Mutating a minibinder against carbon monoxide dehydrogenase

The target is carbon monoxide dehydrogenase from Solirubrobacter, possibly a single domain of it: MKIEQTFEVRAAADDVFAALNDLELIVPCLPGARITGREGDLFHGELHVMFARLNGSVEITHSDPVARVLHLHTGHHGAVISVAPRDGFAEVTAFADLAEVGGIALFGGLVQDLSGRLLRDFGACLSNKLQAAA

The starting binder is: SQREFDAVLLGTIKVIAQDPDAEELMEVFLYLLRFAERTGSPKGAELLKPFYEYAKLKQPDNPELIAKVDRLYREFEAANS

Predicted starting complex, target first:
Amino acid sequence: MKIEQTFEVRAAADDVFAALNDLELIVPCLPGARITGREGDLFHGELHVMFARLNGSVEITHSDPVARVLHLHTGHHGAVISVAPRDGFAEVTAFADLAEVGGIALFGGLVQDLSGRLLRDFGACLSNKLQAAA
Amino acid sequence: SQREFDAVLLGTIKVIAQDPDAEELMEVFLYLLRFAERTGSPKGAELLKPFYEYAKLKQPDNPELIAKVDRLYREFEAANS
């Protein structure tokens, strides 16, 4: 199952890209998530949502500040994030392939819709954080 | 509400990503069943149905689990038809 979502952040593209490379900065914009440790570009975290508490890690495996492309990896899953400058905001595109999550396809359209809403809320949260810092 | 549905859906996805055992599957199924009953809407059933299918997919050789989720799901459908 493939996820592709585009959302806006009201900040300069280079500032948005820099923020996305700092997972500790952005994790407060992810409901139920927290960083529990770090080993260089490998981040350990916990996700607590309703009836579930999950531990995991995310590694930044590629970061190109010229192209503004970031690759993240969580064991068997990868995500690619790109940031494009627009007039008055940055446009962020996130792509992930969840094919190795067994049974995820049964939830198909629900997962697509959820990811869109979560990422739009994330974009609004990050916009506020970056504007306050300026 | 949409926010509550999204939180329940996200929690469900995170559980399936952990490859849950039969006990965990039953706990989540019962949670989703109560959630569907409490909301009293087609939206509640949208999450229960795919998880019902998922639980049977993950436990094909567990007739006690299959019989229980089948019975509860049919009772839910009958009450909401």
């Amino acid at each position: 199952m493939k996820i592709e979502q585009t959302f806006e952040v009201r900040a300069a593209a280079d500032d948005v890209f820099a923020a996305l490379n700092d997972l500790e900065l952005i994790v407060p914009c992810l409901p139920g998530a927290r960083i529990t440790g770090r080993e260089g570009d490998l981040f350990h975290g916990e996700l607590h949502v309703m009836f579930a508490r999950l531990n995991g890690s995310v590694e930044i495996t590629h970061s190109d500040p010229v192209a503004r492309v970031l690759h993240l990896h969580t064991g068997h899953h990868g995500a690619v994030i790109s940031v494009a400058p627009r007039d008055g905001f940055a446009e962020v595109t996130a792509f992930a392939d969840l094919a190795e999550v067994g049974g995820i396809a049964l939830f198909g359209g629900l997962v697509q819709d959820l990811s869109g809403r979560l990422l739009r809320d994330f974009g609004a949260c990050l916009s506020n954080k970056l504007q306050a810092a300026a | 509400s949409q926010r509550e549905f999204d939180a329940v859906l996200l929690g469900t996805i995170k559980v399936i990503a952990q490859d849950p055992d039969a006990e965990e599957l039953m706990e989540v199924f019962l949670y989703l069943l109560r959630f569907a009953e409490r909301t009293g809407s087609p939206k509640g059933a949208e999450l229960l149905k795919p998880f019902y299918e998922y639980a049977k997919l993950k436990q094909p050789d567990n007739p006690e689990l299959i019989a229980k989720v089948d019975r509860l799901y049919r009772e839910f459908e009958a009450a909401n038809s």

Every structure and outcome here comes from computational prediction, not from laboratory measurement.

Q: With the starting binder as the reference, what do D6→S and E46→Q do?

A: The modelled interface deteriorates sharply, leaving no reliable pose. Binder D6 lay against target L114 and formed a salt bridge with target R117, while binder E46 only grazed target L110. Serine cannot supply that charge pairing, a plausible cause, though neither mutation is tested alone.

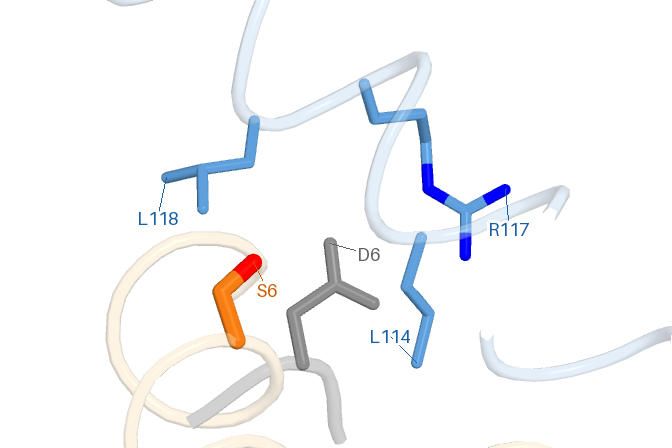
D6→S near target L114, R117 and L118, with the old side chain gray, the new one orange and target residues blue. Each close-up shows one of several predicted models, with close polar atoms joined by dashes; only those that persist from model to model count as bonds in the text.

Q: What follows from F51→Y in the binder's third helix?

A: It is predicted to destabilize the complex severely, and the binder's placement becomes uncertain. The original ring rested on target F107. Tyrosine adds only a hydroxyl, which suggests little room for a polar group at this greasy contact.

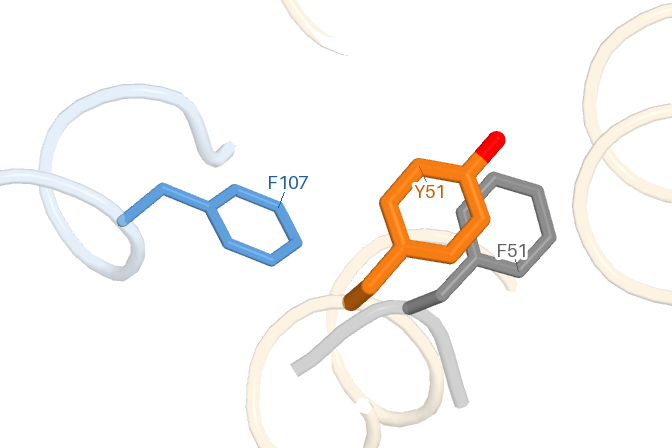
Binder F51→Y beside target F107.

Q: How does a variant with G11→Y and P50→A fare?

A: The modelled interface improves, making this the reference. Binder G11 hardly reached the target, whereas tyrosine covers target F51 and A52, probably filling vacant space. Binder A50 keeps proline's contact with target F107 but gives up L106, and alanine generally suits a helix better. Binder E46 and L47 also settle on target L110. Either mutation could be responsible.

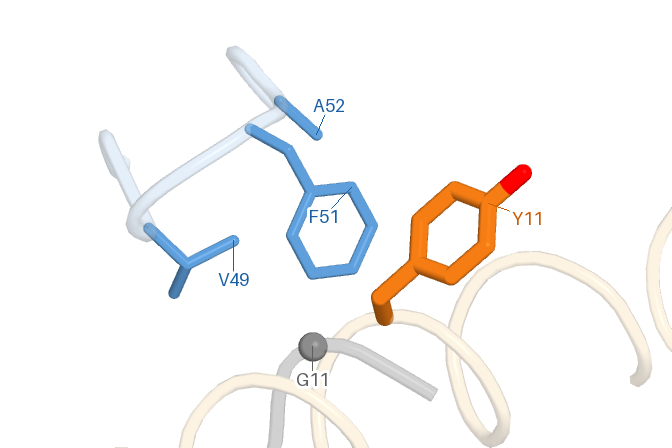
G11→Y with target V49, F51 and A52.

Q: What about F5→W with Y31→Q?

A: This pair is predicted to destabilize the complex and is dropped. Binder position 5 still touches target L110, and position 31 still touches target F51. Binder E53 leaves target L106, while binder L10 gains target L47. These changes do not clearly explain the result, though glutamine may be a poorer partner than tyrosine for an aromatic ring.

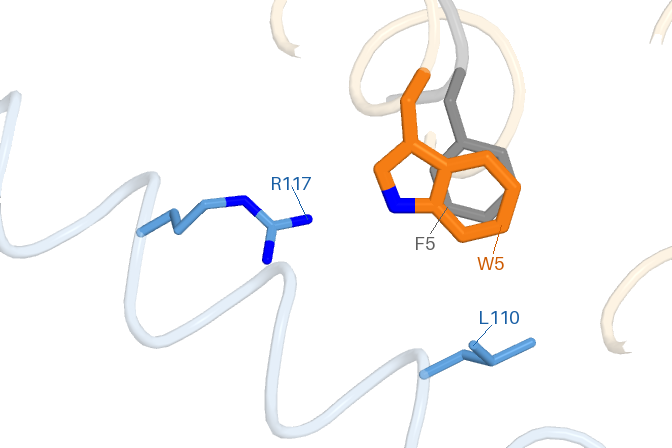
F5→W near target L110 and R117.

Q: What happens with Y11→V and F51→L in the binder?

A: The modelled interface is about as good as before, and the reference stays. Valine still meets target F51 and A52, and leucine still meets target F107. In this combination at least, smaller hydrophobic side chains seem able to stand in for the rings.

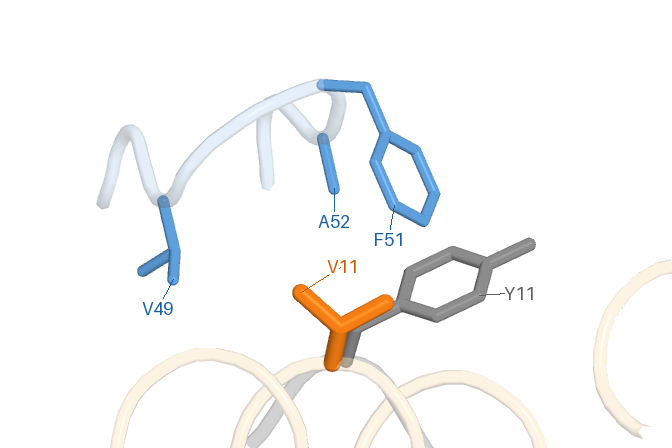
Y11→V with target V49, F51 and A52.

Q: How do R3→V and A17→V affect the complex?

A: They are predicted to stabilize it, and both enter the reference. Binder R3 had no consistent partner, but valine reaches target M50. At binder position 17, a glancing touch on target V101 becomes proper packing. Binder A7 and V8 gain target F51, although Y11 loses target A52 and I13 loses target V111. Added nonpolar contact at both ends of the first helix may explain the gain.

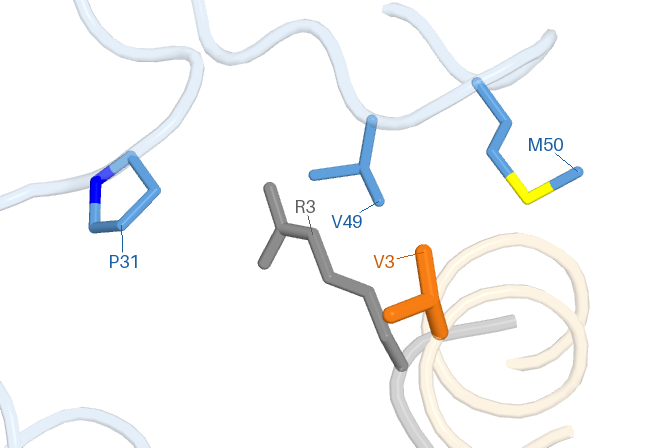
R3→V near target P31, V49 and M50.

Q: What is the effect of Y11→R with Y54→F?

A: The modelled interface deteriorates greatly. Arginine still lies on target F51, and phenylalanine retains target G103, L106 and F107, but binder V3 and E4 come off target M50, and A7 off target V49. A charge on a nonpolar patch could be costly, as could the missing hydroxyl at position 54.

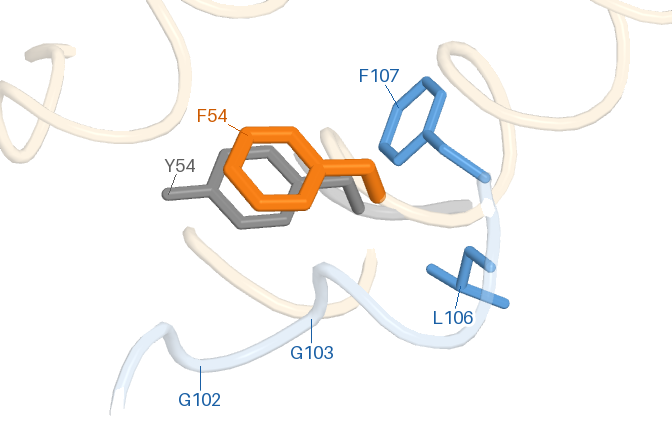
Y54→F with target G102, G103, L106 and F107.

Q: Where do E4→I and K43→L lead?

A: They are predicted to destabilize the complex. Binder E4 rested on target M50, while isoleucine finds no lasting contact. Binder K43 formed a salt bridge with target D113, and leucine merely brushes target L110. Contacts along the first helix also rearrange. Trading a charge pair for so little packing is a likely cost.

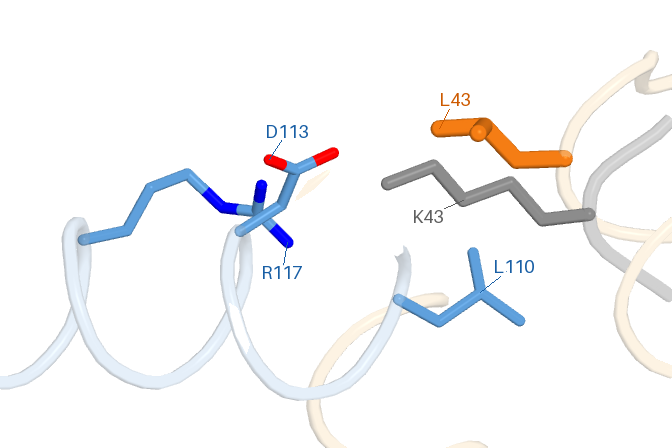
K43→L near target L110, D113 and R117.

Q: And E4→D with E46→K?

A: The modelled interface deteriorates. The shorter aspartate no longer holds target M50, while lysine touches target L110 as glutamate did. Binder V3 and A7 lose contacts as V8, Y11 and I13 gain others. Both replacements of E4 bring similar rearrangements, so it may help seat the helix, but the charge reversal could also matter.

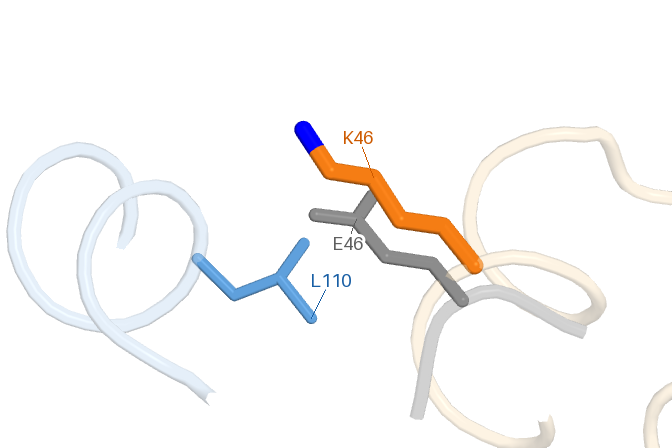
E46→K beside target L110.

Q: What does Y11→S do by itself?

A: It is predicted to destabilize the complex drastically, with no dependable pose remaining. Binder Y11 covered target F51, and small, polar serine probably cannot. That is only a partial explanation, since the starting binder had a pose with glycine here.

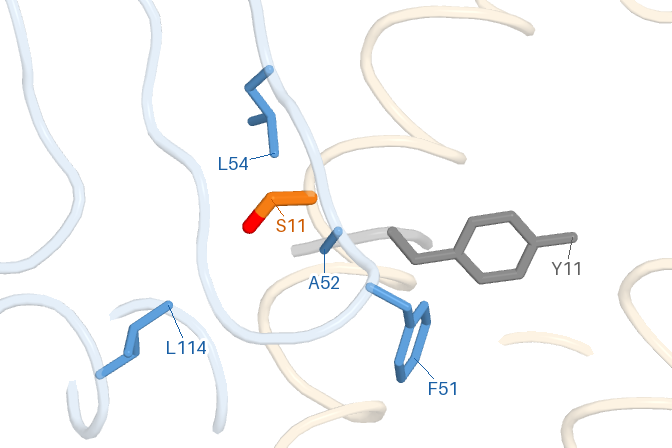
Y11→S laid onto the earlier design's pose, with target F51, A52, L54 and L114.

Q: How does Y11→L perform alongside A50→P?

A: The modelled interface deteriorates. Leucine keeps target F51 and adds A52, and proline regains target L106 while staying on F107. However, binder K43 loses its salt bridge to target D113, and binder E46 leaves target L110. Proline may alter how the third helix sits, though leucine could share the blame.

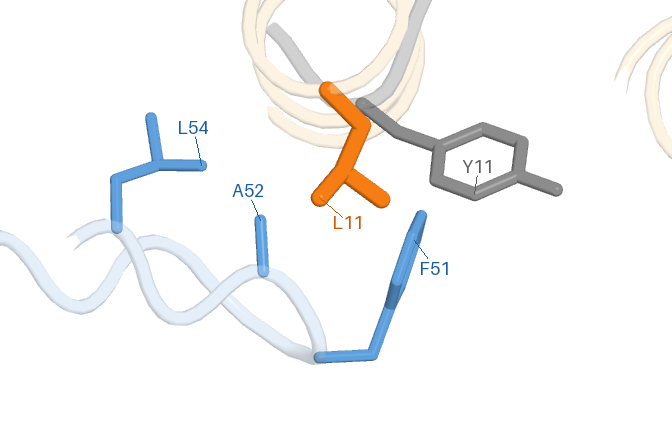
Y11→L with target F51, A52 and L54.

Q: What if Y11→S is combined with Y54→F?

A: The modelled interface deteriorates heavily, and the binder adopts a different pose. Serine loses tyrosine's contact with target F51, while phenylalanine keeps target G103, L106 and F107 and adds V101. Since Y11→S alone is very damaging, this says little about Y54→F except that it offers no rescue.

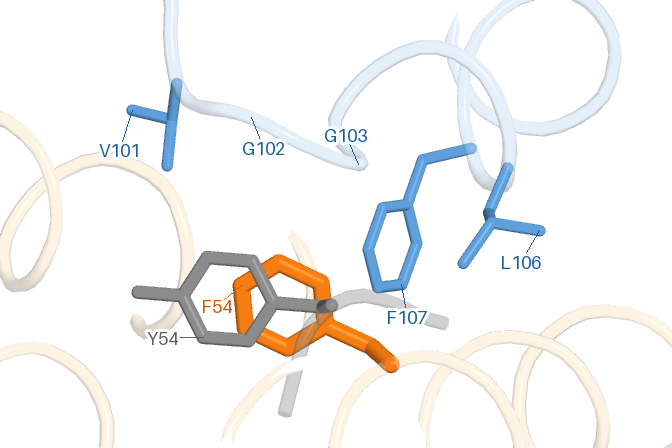
Y54→F with target V101, G102, G103, L106 and F107.

Q: What comes of A50→T?

A: It is predicted to destabilize the complex strongly. Threonine touches target L106 as well as alanine's partner F107, but the pose shifts. Binder A7 loses target F51, and binder L10 loses target L47 and L54. A branched, polar side chain may fit poorly here, so that a local gain costs packing elsewhere.

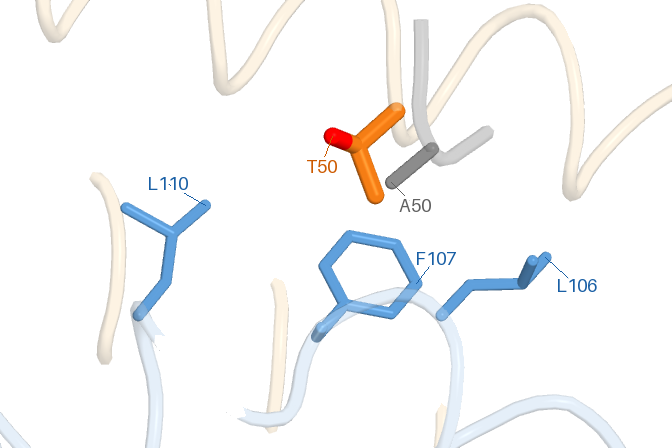
A50→T with target L106, F107 and L110.

Q: How do Y11→N and I16→L compare with the reference?

A: The modelled interface deteriorates. Asparagine stays on target F51 and leucine on target F107, while binder L10 loses target L47. A polar amide probably suits F51 less well than tyrosine's ring, but the change of shape at position 16 may contribute.

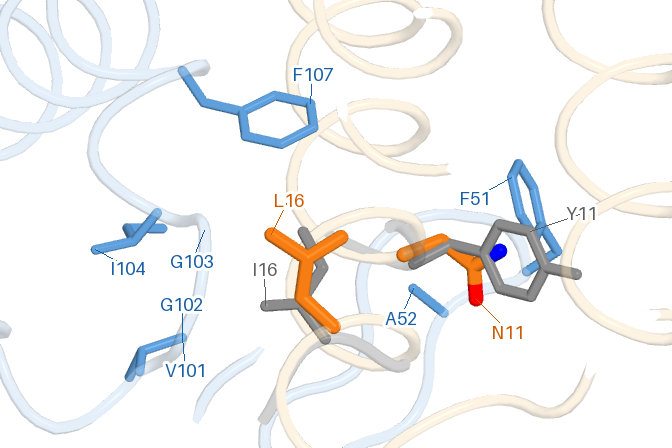
I16→L and Y11→N with target F51, A52, V101, G102, G103, I104 and F107.

Q: What does Y54→L change?

A: The modelled interface deteriorates markedly. Binder Y54 spanned target G103, L106 and F107, whereas leucine holds no stable contact. The pose moves, and binder V3, A7 and L10 lose packing too. Hydrophobicity alone appears insufficient here, where the ring's reach may be needed.

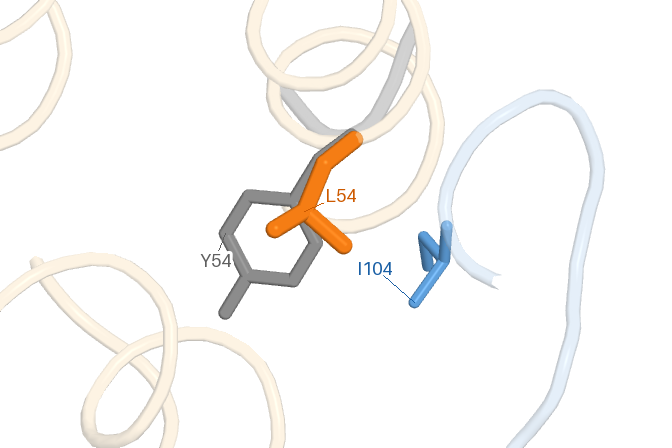
Y54→L with the old binder laid onto the new pose, near target I104.

Q: What is the outcome of K14→I?

A: It is predicted to stabilize the complex and becomes the reference. Binder K14 hydrogen-bonded to the backbone of target R53 and lay against target L54. Isoleucine instead nestles against target L47, V49 and A52. Binder V8 and Y11 take over target M50 from V3 and E4. Covering these nonpolar strand residues apparently outweighs the lost hydrogen bond.

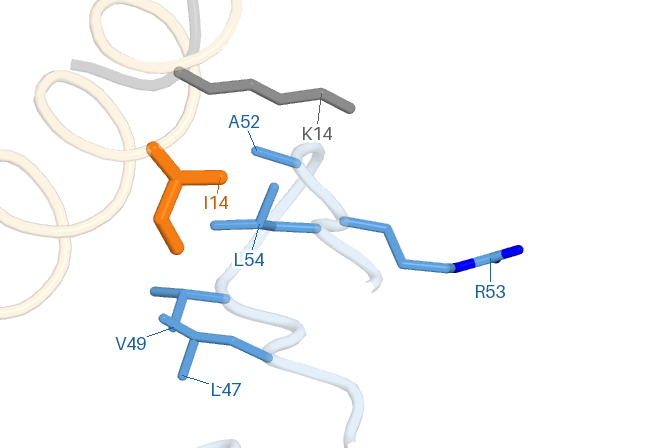
K14→I with target L47, V49, A52, R53 and L54.

This variant is the best overall. It carries R3→V, G11→Y, K14→I, A17→V and P50→A, and its modelled interface is confidently predicted and greatly improved over the start.

The final sequence is: SQVEFDAVLLYTIIVIVQDPDAEELMEVFLYLLRFAERTGSPKGAELLKAFYEYAKLKQPDNPELIAKVDRLYREFEAANS

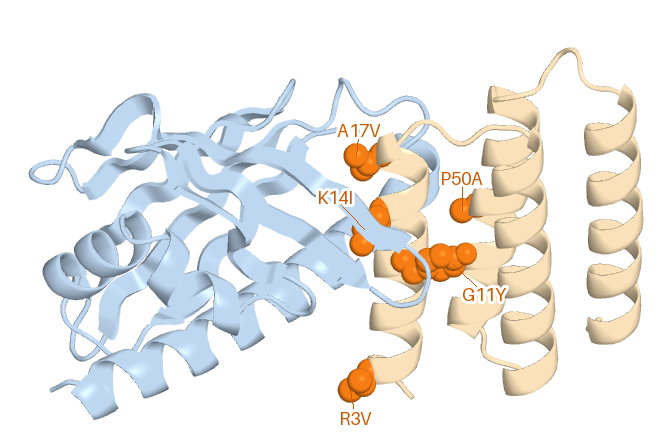
The final complex, with the target pale blue, the binder pale orange and side chains that differ from the start as orange spheres.

The predictions favor a largely hydrophobic face on this binder. In the first helix, they favor isoleucine at position 14 against target L47, V49 and A52, and tyrosine or perhaps valine at 11 against target F51. Binder F5, L9 and L10 cover target L110, L114 and V49, and V17 meets target V101. V3 ends without a steady contact, so its value is uncertain.

Around target F107, the predictions favor alanine at binder position 50, a nonpolar residue at 51 and tyrosine at 54. They also favor keeping the salt bridges from binder D6 to target R117 and from binder K43 to target D113, although neither is tested in isolation.

The clearest things to avoid, by these predictions, are serine at binder position 11, threonine at 50, tyrosine at 51 and leucine at 54. Arginine or asparagine at 11 and proline at 50 also look unfavorable, on evidence from paired mutations only.